# Fitting a nanobody to a monooxygenase helix and its neighbouring loop

A surface that mixes small hydrophobic side chains with exposed acids poses an awkward problem: a binder must cover the nonpolar parts without stripping water from charges it cannot pair. This site on an antibiotic biosynthesis monooxygenase from Streptomyces presented that mixture, with a helix bearing alanines, a tryptophan and aspartates beside an acidic loop. The binder was a nanobody (VHH). Every structure and outcome here was predicted, and none was measured.

Target sequence: MTRLTGLRRPDAGITLISRWGTGTPERTRAAADALLEQWSAADAPAILLATHVFTDVDGSGLLIHGQWTSAEEHQAFVRDGRAARVGRIDARVPGIERSGLSRTHPYRGVVLDADGEAGVFAVACHETDGAPGGARAWADARVDALRDGAPTGLLAAHLHLDADDRRVVEISEWADGAEGETPARLAGLPLTRYRFYGSADR

Starting nanobody: QLQLVESGGGLVQAGGSMRLSCAASGSITNVLMGWHRQAPGKQRELVAAIYKTRTYYDDSVKGRFTISRDNTKNTVYLQMNSLKVEDTAVYYCARLDVGEPGKAYWGQGTQVTVSS

Predicted complex (target, then binder):
């Protein structure tokens, strides 16, 4: 079973966390397969170190966890190469909705059980009122609160700060078979829950 | 429902000291509390924050300001020493929930004016 720590690349300069909406389980699988084919291809950009795809438990979309060499090199790819490669995916699965992209760095986390099997990955995004520096303080306090009293079934939580320091993206790992214990909300926001689907890494 | 009431602001001469208080209508034991300020024509900025014993300060106030809390009174304090004209602003108390729910709550603010 896959754990987020085992998927991380320490050589990544930026981690992109995004969601693609597809509406149905069939379209979700087709989009995930098309994405993994494009990023596993021999001509895939060398600056993409790894991408990991998760499908939501409702079958309506996927989460993409992409690790790139740098923000600057990713920006160059967006200008020069992204449209063609993503266009091949869109040709296979028309009408994918791309509702959010967070450009992040891993910041802090808590590991409550390093060896357990993760069945569900939960993702929440917290805005910190736009004040610079507030995301770090909130993330530190969040880690401390989880150490003081974690929900049953939580294996780990990994906090990512966005490049503008206005947002915390939390990815939490929950025990296999704990689907009913995963909360519907985290930090007052709806959670989206995922299962690991596959990876393309170098 | 949840209320944050700031007090202690006013006029002070440069080099002086002032203590701000923020009374919360509910428990602050397991929440991140902060002080923010907004100077005329500027955006609101974080000044200091506290969670349990961990504190955070903006670089412009380090060594001059101290944030503290009294959980039995549900009150957070900002001790401001060696005040400068640049510290003139409306100071807001904020509560940022780190669990469920994760909402920010703001007080109405208290004016601090530092005269030369």
């Amino acid at each position: 079973m896959t754990r987020l720590t085992g998927l991380r690349r320490p050589d990544a300069g930026i981690t992109l966390i995004s969601r693609w909406g597809t509406g149905t389980p069939e379209r979700t699988r087709a989009a995930a397969d098309a994405l993994l084919e494009q990023w596993s291809a021999a001509d895939a950009p060398a600056i993409l170190l790894a991408t990991h795809v998760f499908t939501d438990v409702d079958g309506s979309g996927l989460l993409i966890h992409g690790q790139w060499t740098s923000a600057e090199e990713h920006q160059a790819f967006v200008r020069d190469g992204r449209a063609a490669r993503v266009g091949r995916i869109d040709a296979r699965v028309p009408g994918i909705e791309r509702s959010g992209l967070s450009r992040t760095h891993p910041y802090r986390g808590v590991v409550l059980d390093a060896d357990g099997e993760a069945g569900v990955f939960a993702v929440a995004c917290h805005e910190t009122d736009g004040a610079p520096g507030g995301a770090r303080a909130w993330a530190d306090a969040r880690v401390d609160a989880l150490r003081d009293g974690a929900p049953t079934g939580l294996l780990a939580a990994h906090l990512h700060l966005d490049a503008d320091d206005r947002r915390v993206v939390e990815i939490s790992e929950w025990a296999d078979g704990a689907e009913g214990e995963t909360p519907a909300r985290l930090a007052g926001l709806p959670l989206t829950r995922y299962r690991f689907y596959g990876s393309a890494d170098r | 429902q949840l209320q944050l009431v700031e007090s202690g602001g006013g006029l002070v001469q440069a080099g002086g000291s002032m203590r701000l208080s923020c009374a919360a209508s509910g428990s602050i034991t397991n929440v991140l509390m902060g002080w923010h300020r907004q100077a005329p024509g500027k955006q609101r900025e974080l000044v200091a924050a506290i969670y349990k014993t961990r504190t955070y300060y903006d670089d412009s106030v380090k060594g001059r300001f101290t944030i503290s809390r009294d959980n039995t009174k549900n009150t957070v304090y900002l001790q401001m020493n060696s005040l400068k004209v640049e510290d003139t602003a409306v100071y807001y108390c904020a509560r940022l929930d780190v669990g469920e729910p994760g909402k920010a709550y703001w007080g109405q603010g208290t004016q601090v004016t530092v005269s030369s």

Residues are numbered sequentially along each chain, without an antibody numbering scheme. In the starting model, the nanobody's L32 in CDR1, Y51 and Y56 in CDR2, and V98 in CDR3 rested on the target helix. Its K52 formed a salt bridge with target D148, and its R54 paired with target D140 and D144, although it also lay near the like charge of target R108.

## The helix face and the CDR3 loop

The first variant combined L96Y and G102D in CDR3 and was predicted to bind more weakly than the start. Binder L96 had only grazed target W138, as G102 had grazed target H126. The variant could not be placed reliably, so any cost from the added ring, or from bringing an acid toward an acidic surface, remained conjecture.

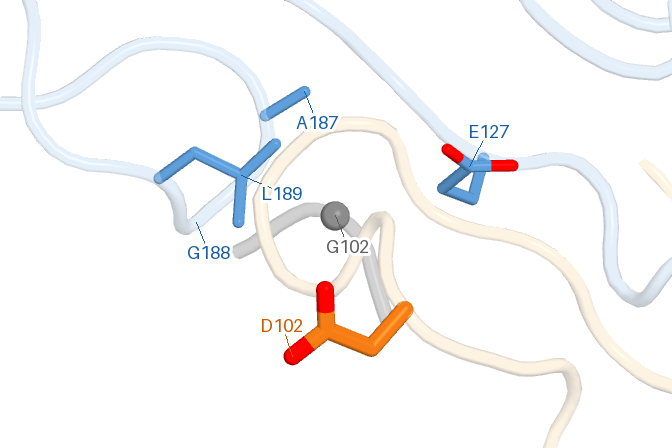
G102D is overlaid on the earlier pose near target E127, A187, G188 and L189, with the old residue gray, the new one orange and the target's residues blue. Only one of the repeated predictions is pictured each time, with dashes for its possible hydrogen bonds; a bond that most other predictions lack is treated as absent in the text.

Pairing L32I with V98W also weakened predicted binding. Binder L32 had covered target A137, W138 and A141, while V98 sat against A141. No dependable pose emerged. Isoleucine branches closer to the backbone than leucine, and tryptophan is much larger than valine, so either could have spoiled a close fit against the helix.

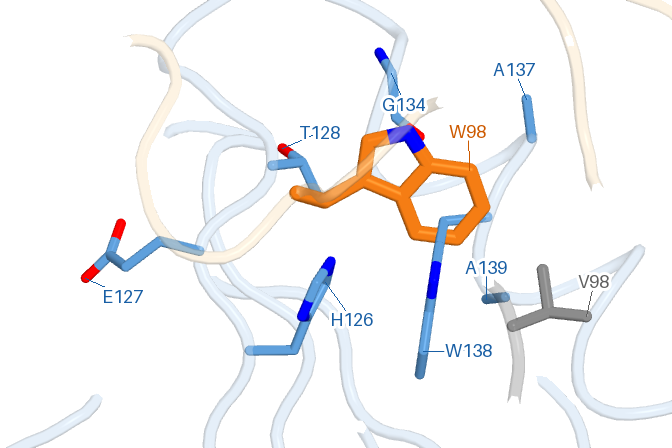
V98W is superimposed on the earlier pose beside target H126, T128, A137 and W138.

With Y51F and V98P, the nanobody was predicted to bind more weakly than the start. Both original residues had touched target A141, and Y51 also lay against target D144. The replacements removed a hydroxyl from CDR2 and a backbone NH from CDR3, but the modelled complex was too uncertain to show whether either loss mattered.

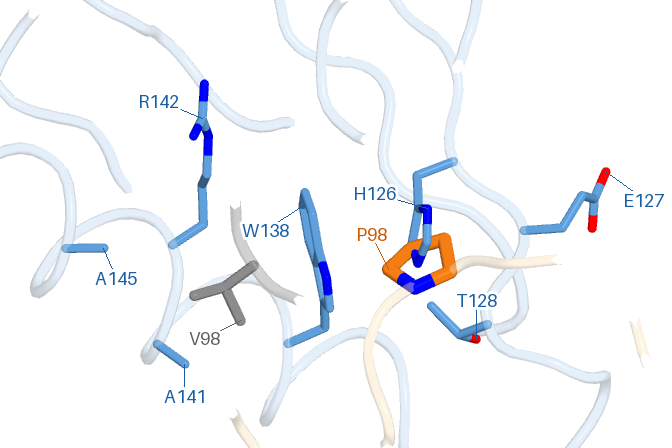
V98P is laid onto the earlier pose near target W138, A141, R142 and A145.

L32N together with G99N likewise gave weaker predicted binding, and the start remained the best design so far. Binder G99 had made a backbone-to-backbone hydrogen bond with target A187, whose fate could not be read from the unreliable new pose. Polar asparagine at binder position 32 was plausibly a poor partner for the alanines and tryptophan that leucine had covered, though its effect was not isolated.

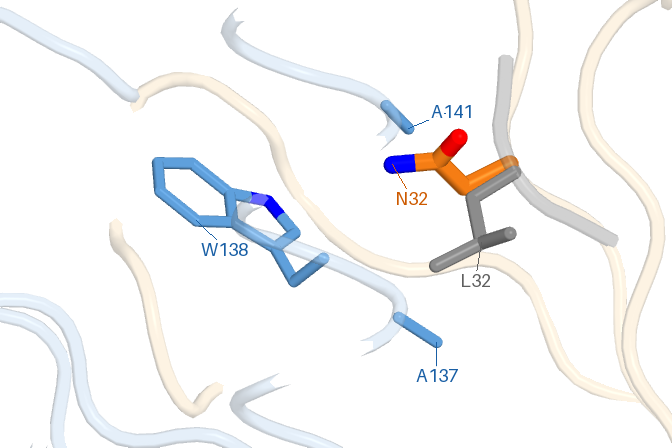
L32N is overlaid on the earlier pose against target A137, W138 and A141.

## The CDR3 tip

The variant carrying G99W and P101R was predicted to bind about as tightly as the start and was not kept. Binder W99 lay on target A145 and L146, in place of glycine's hydrogen bond to A187. Where P101 had brushed target A187 and G188, arginine brushed only G188, and binder framework residue W106 gained a hydrogen bond to target D129. The new contacts brought no net advantage.

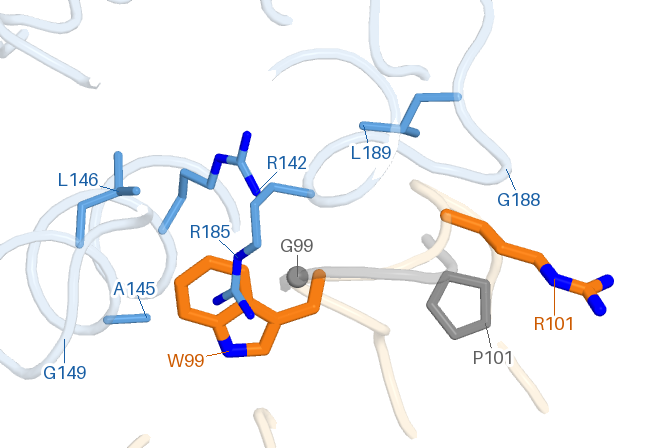
G99W and P101R are shown with target R142, A145, L146, R185 and G188.

The variant carrying G99W and P101G was predicted to bind far more tightly and became the best design so far, with both replacements carried forward. Binder W99 covered target A145, L146 and A187, while G101 lay lightly against target H126, E127, T128, W138 and L189. Elsewhere, binder H36 gained a hydrogen bond to target D129 and binder L96 settled against target T128 and D129, although L32 lost its contact with target A137.

This variant differed from the preceding one only at position 101, so with W99 present the predictions strongly preferred glycine to arginine. Glycine's small size and backbone freedom probably let CDR3 approach the target loop while the indole covered a hydrophobic part of the helix. Tryptophan's own share of the gain was not isolated.

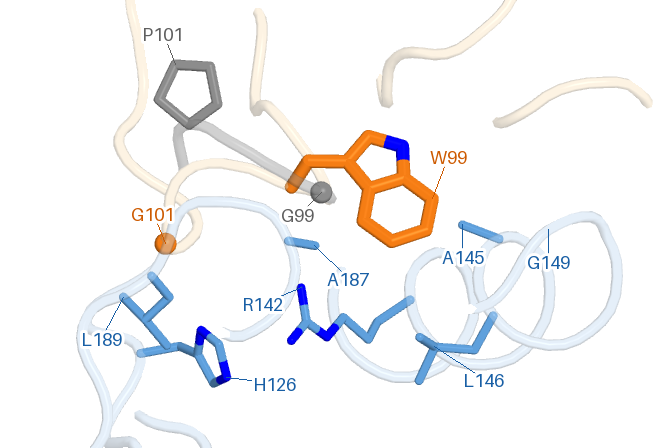
G99W and P101G are shown with target H126, A145, L146, A187 and L189.

## Around target W138 and the acidic loop

Adding L32Y and D97M to that design made predicted binding far weaker. Binder L32 had rested on target W138 and A141, and the backbone of binder D97 had hydrogen-bonded to W138. The variant had no trustworthy pose. Tyrosine may have crowded the helix, or methionine may have altered the loop shape that presented the backbone bond.

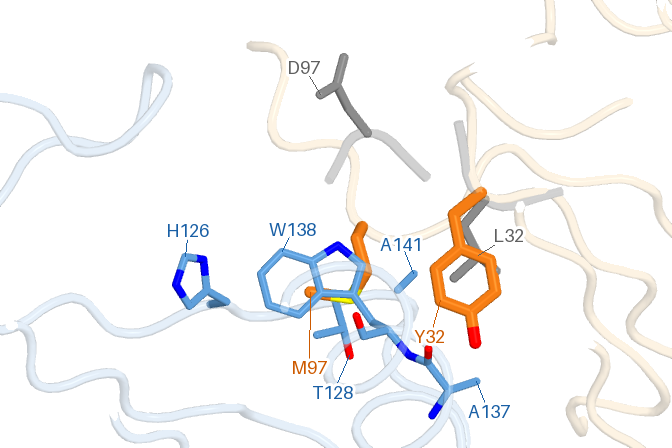
L32Y and D97M are superimposed on the earlier pose near target T128, A137, W138 and A141.

Y56F with L96R left predicted binding essentially unchanged, and neither was retained. Binder position 56 kept its contact with target A137 but exchanged D140 for G133. Leucine 96 had lain against target T128, D129 and W138, whereas arginine kept W138 and hydrogen-bonded to the T128 backbone. Binder L32 regained target A137, while binder H36 and W106 lost their contacts with D129. The gains and losses may have roughly cancelled.

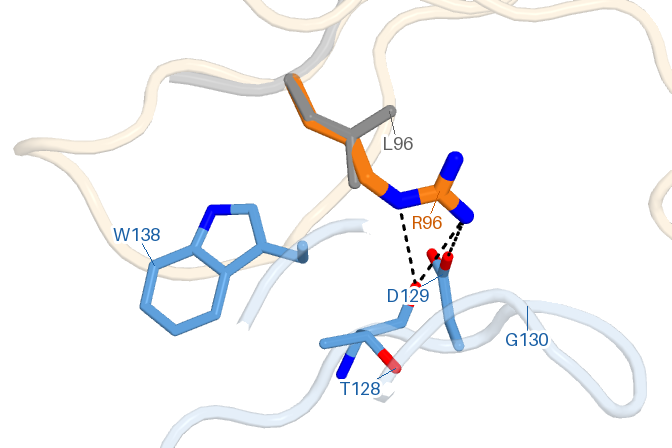
L96R is shown beside target T128, D129, G130 and W138.

The combination of L96F and V98P was predicted to bind far more weakly than the best design so far. Proline preserved valine's contacts with target A141 and A145, along with its backbone hydrogen bond to R142. Phenylalanine kept target W138 but lost T128 and D129. Binder W106 also left target D129 and binder Y51 left A145, although L32 regained A137. A looser hold on the acidic loop offered one explanation, and backbone strain from proline another.

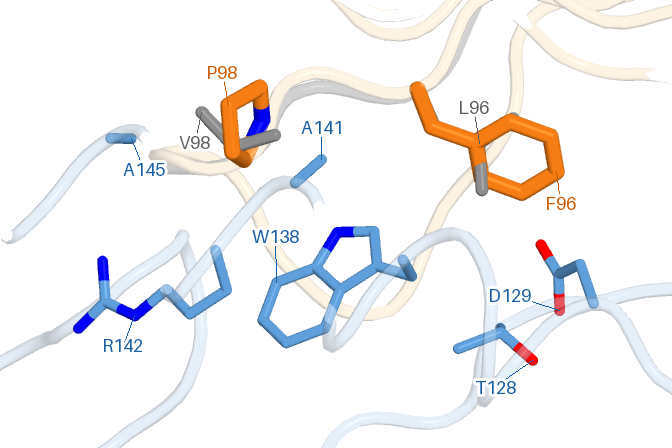
V98P and L96F are shown with target T128, D129, W138, A141, R142 and A145.

Predicted binding was also far weaker with L32I and G101F. Binder L32 had lain against the helix and G101 close to the target stretch from H126 to T128, but the new contacts could not be assigned with confidence. A phenyl ring may have been hard to accommodate where glycine had sat, although L32I had appeared in an unfavorable pair before.

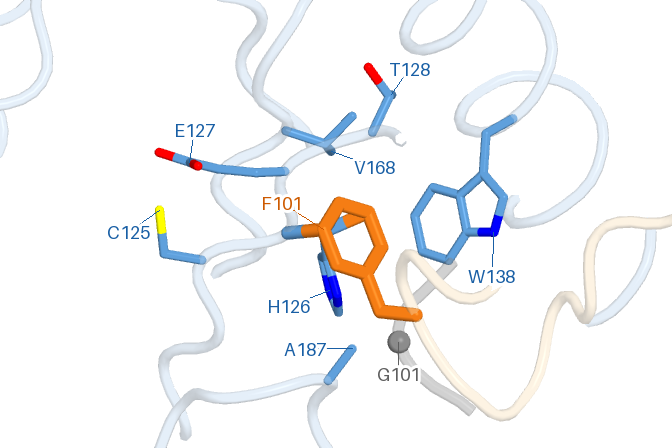
G101F is shown among target H126, E127, T128, W138 and V168.

G101P and G102D together produced a nanobody predicted to bind far more weakly. Both glycines had skimmed the target, G102 at T128, D129 and W138, and without them no convincing pose was found. Restoring proline presumably restricted the turn, while the new aspartate risked repulsion from target D129.

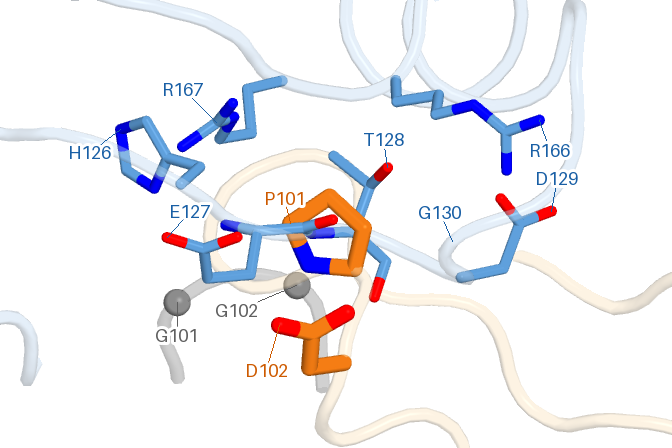
G101P and G102D are laid onto the earlier pose near target H126, E127, T128, D129 and R166.

## CDR2 and the flanks of CDR3

When Y51N was paired with A104V, predicted binding became far weaker. Binder Y51 had spread across target A141, D144 and A145, and binder A104 had sat against target D129. Asparagine could not be expected to cover as much helix as a ring, and valine may have crowded the aspartate, but the pose was too uncertain to check either idea.

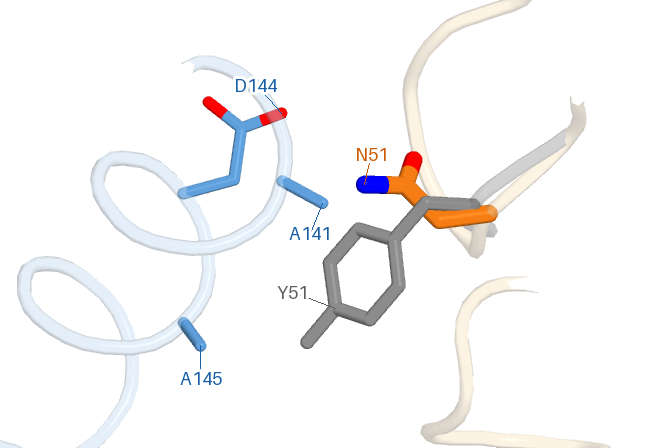
Y51N is overlaid on the earlier pose beside target A141, D144 and A145.

The variant with Y56W and G101I was predicted to bind far more weakly too. Locally it looked attractive: tryptophan kept target A137 and D140 and added a hydrogen bond to D140, while isoleucine rested on target H126. However, binder H36 lost its hydrogen bond to target D129, L96 lost target T128, and Y51 lost target A145. A bulkier side chain may have made its own contact at the expense of the wider fit.

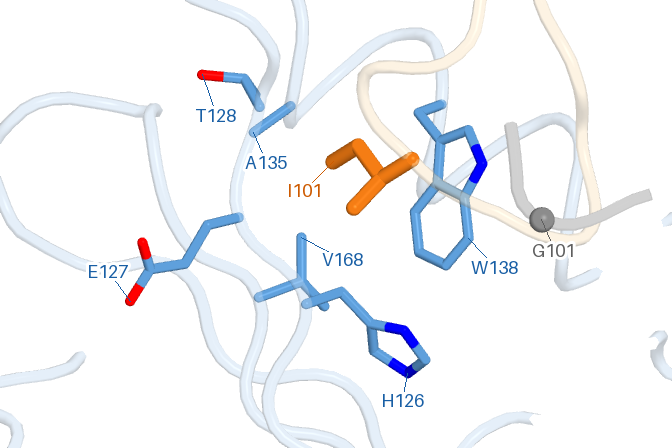
G101I is shown near target H126, E127, T128 and W138, with the old binder laid onto the new pose.

L96Y combined with V98I gave weaker predicted binding than the best design so far. Isoleucine kept target A141 and the backbone hydrogen bond to R142, while its packing shifted from A145 to R142. Tyrosine kept target W138 but lost T128 and D129, just as phenylalanine had, suggesting that a rigid ring at binder position 96 fitted the target loop less well than leucine.

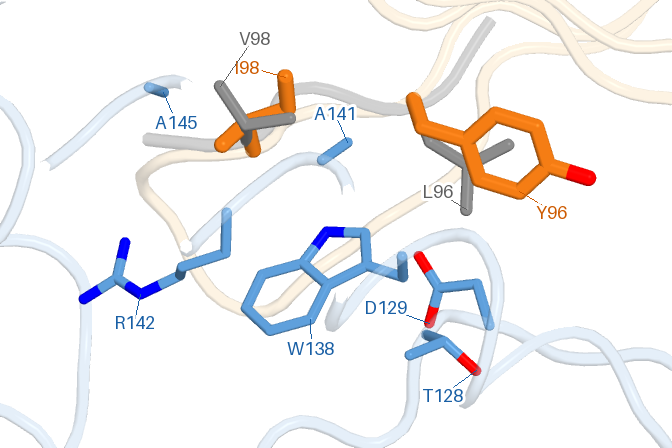
V98I and L96Y are shown with target T128, D129, W138, A141, R142 and A145.

With D97I and G102Y, the nanobody was predicted to bind far more weakly. No reliable pose showed what became of the backbone bond from binder D97 to target W138, or of G102's light contact with the acidic loop. Both replacements added bulk and could have disturbed the shape of CDR3.

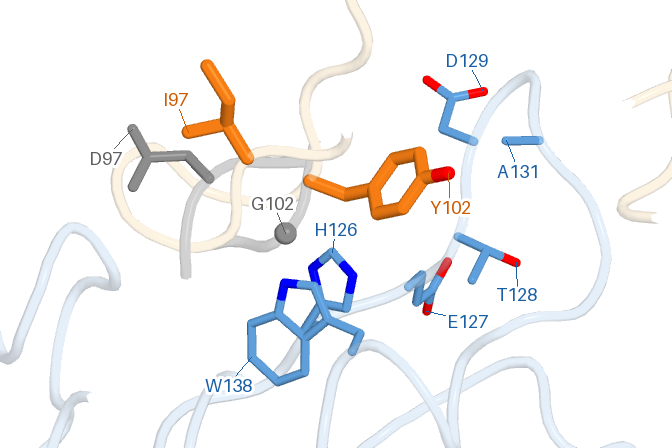
G102Y and D97I are shown near target H126, T128, D129 and W138.

## The rim of the interface

V31Y with E100G was predicted to bind more tightly and became the best design so far. Binder position 31, in CDR1, made no persistent target contact before or after. Binder E100 had only brushed target R185, A187 and G188, and glycine made no lasting contact. The contacts therefore did not explain the gain. Removing an acid near an acidic target, or easing the CDR3 turn, might have helped, but neither replacement was tested alone.

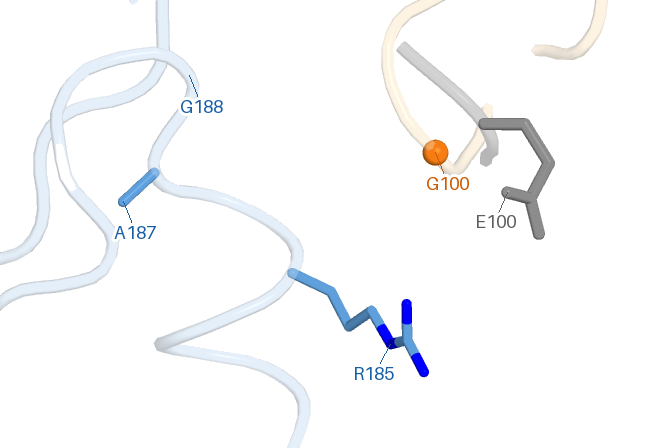
E100G is shown beside target R185, A187 and G188.

## The whole interface

The best design overall carried V31Y, G99W, E100G and P101G. It was predicted to bind far more tightly than the start, with moderate confidence in the modelled interface.

Final nanobody: QLQLVESGGGLVQAGGSMRLSCAASGSITNYLMGWHRQAPGKQRELVAAIYKTRTYYDDSVKGRFTISRDNTKNTVYLQMNSLKVEDTAVYYCARLDVWGGGKAYWGQGTQVTVSS

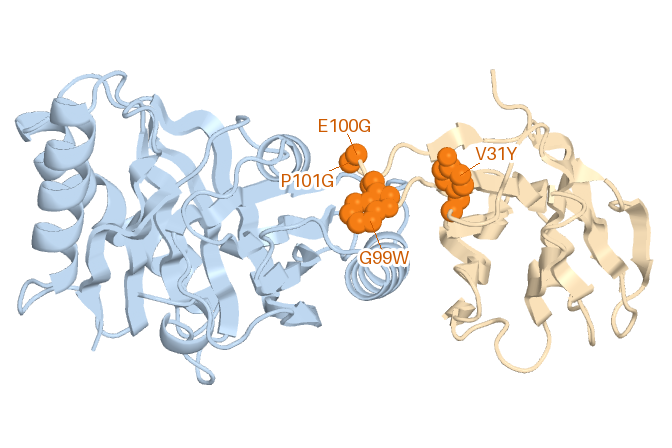
The final complex shows the target in pale blue and the binder in pale orange, with side chains that differ from the start as orange spheres.

The predictions favored a binder that held the helix and the acidic loop together. On the helix, that meant nonpolar or aromatic cover: binder L32 on target W138 and A141, Y51 and V98 around target A141, Y56 on target A137, and W99 on target A145 and L146. The backbones of binder D97 and V98 hydrogen-bonded to target W138 and R142. The binder's basic K52 and R54, which were never varied, paired with target D148 and D144.

At the loop, the favored arrangement had binder L96 spanning target T128, D129 and W138, with flexible arginine tolerated there alongside Y56F. Binder framework residues H36 and W106 met target D129, and binder Q43 reached target P132 and R166, though these too went untested. The clearest preference was for glycine at binder position 101 in the presence of W99.

The predictions disfavored variants with larger residues at binder positions 101 or 102, aromatic rings at 96, or replacements of L32, Y51, D97 or V98. These cautions came from paired replacements, so they apply less firmly to any single position. Above all, a new local contact was not enough when the surrounding contacts with helix and loop were lost.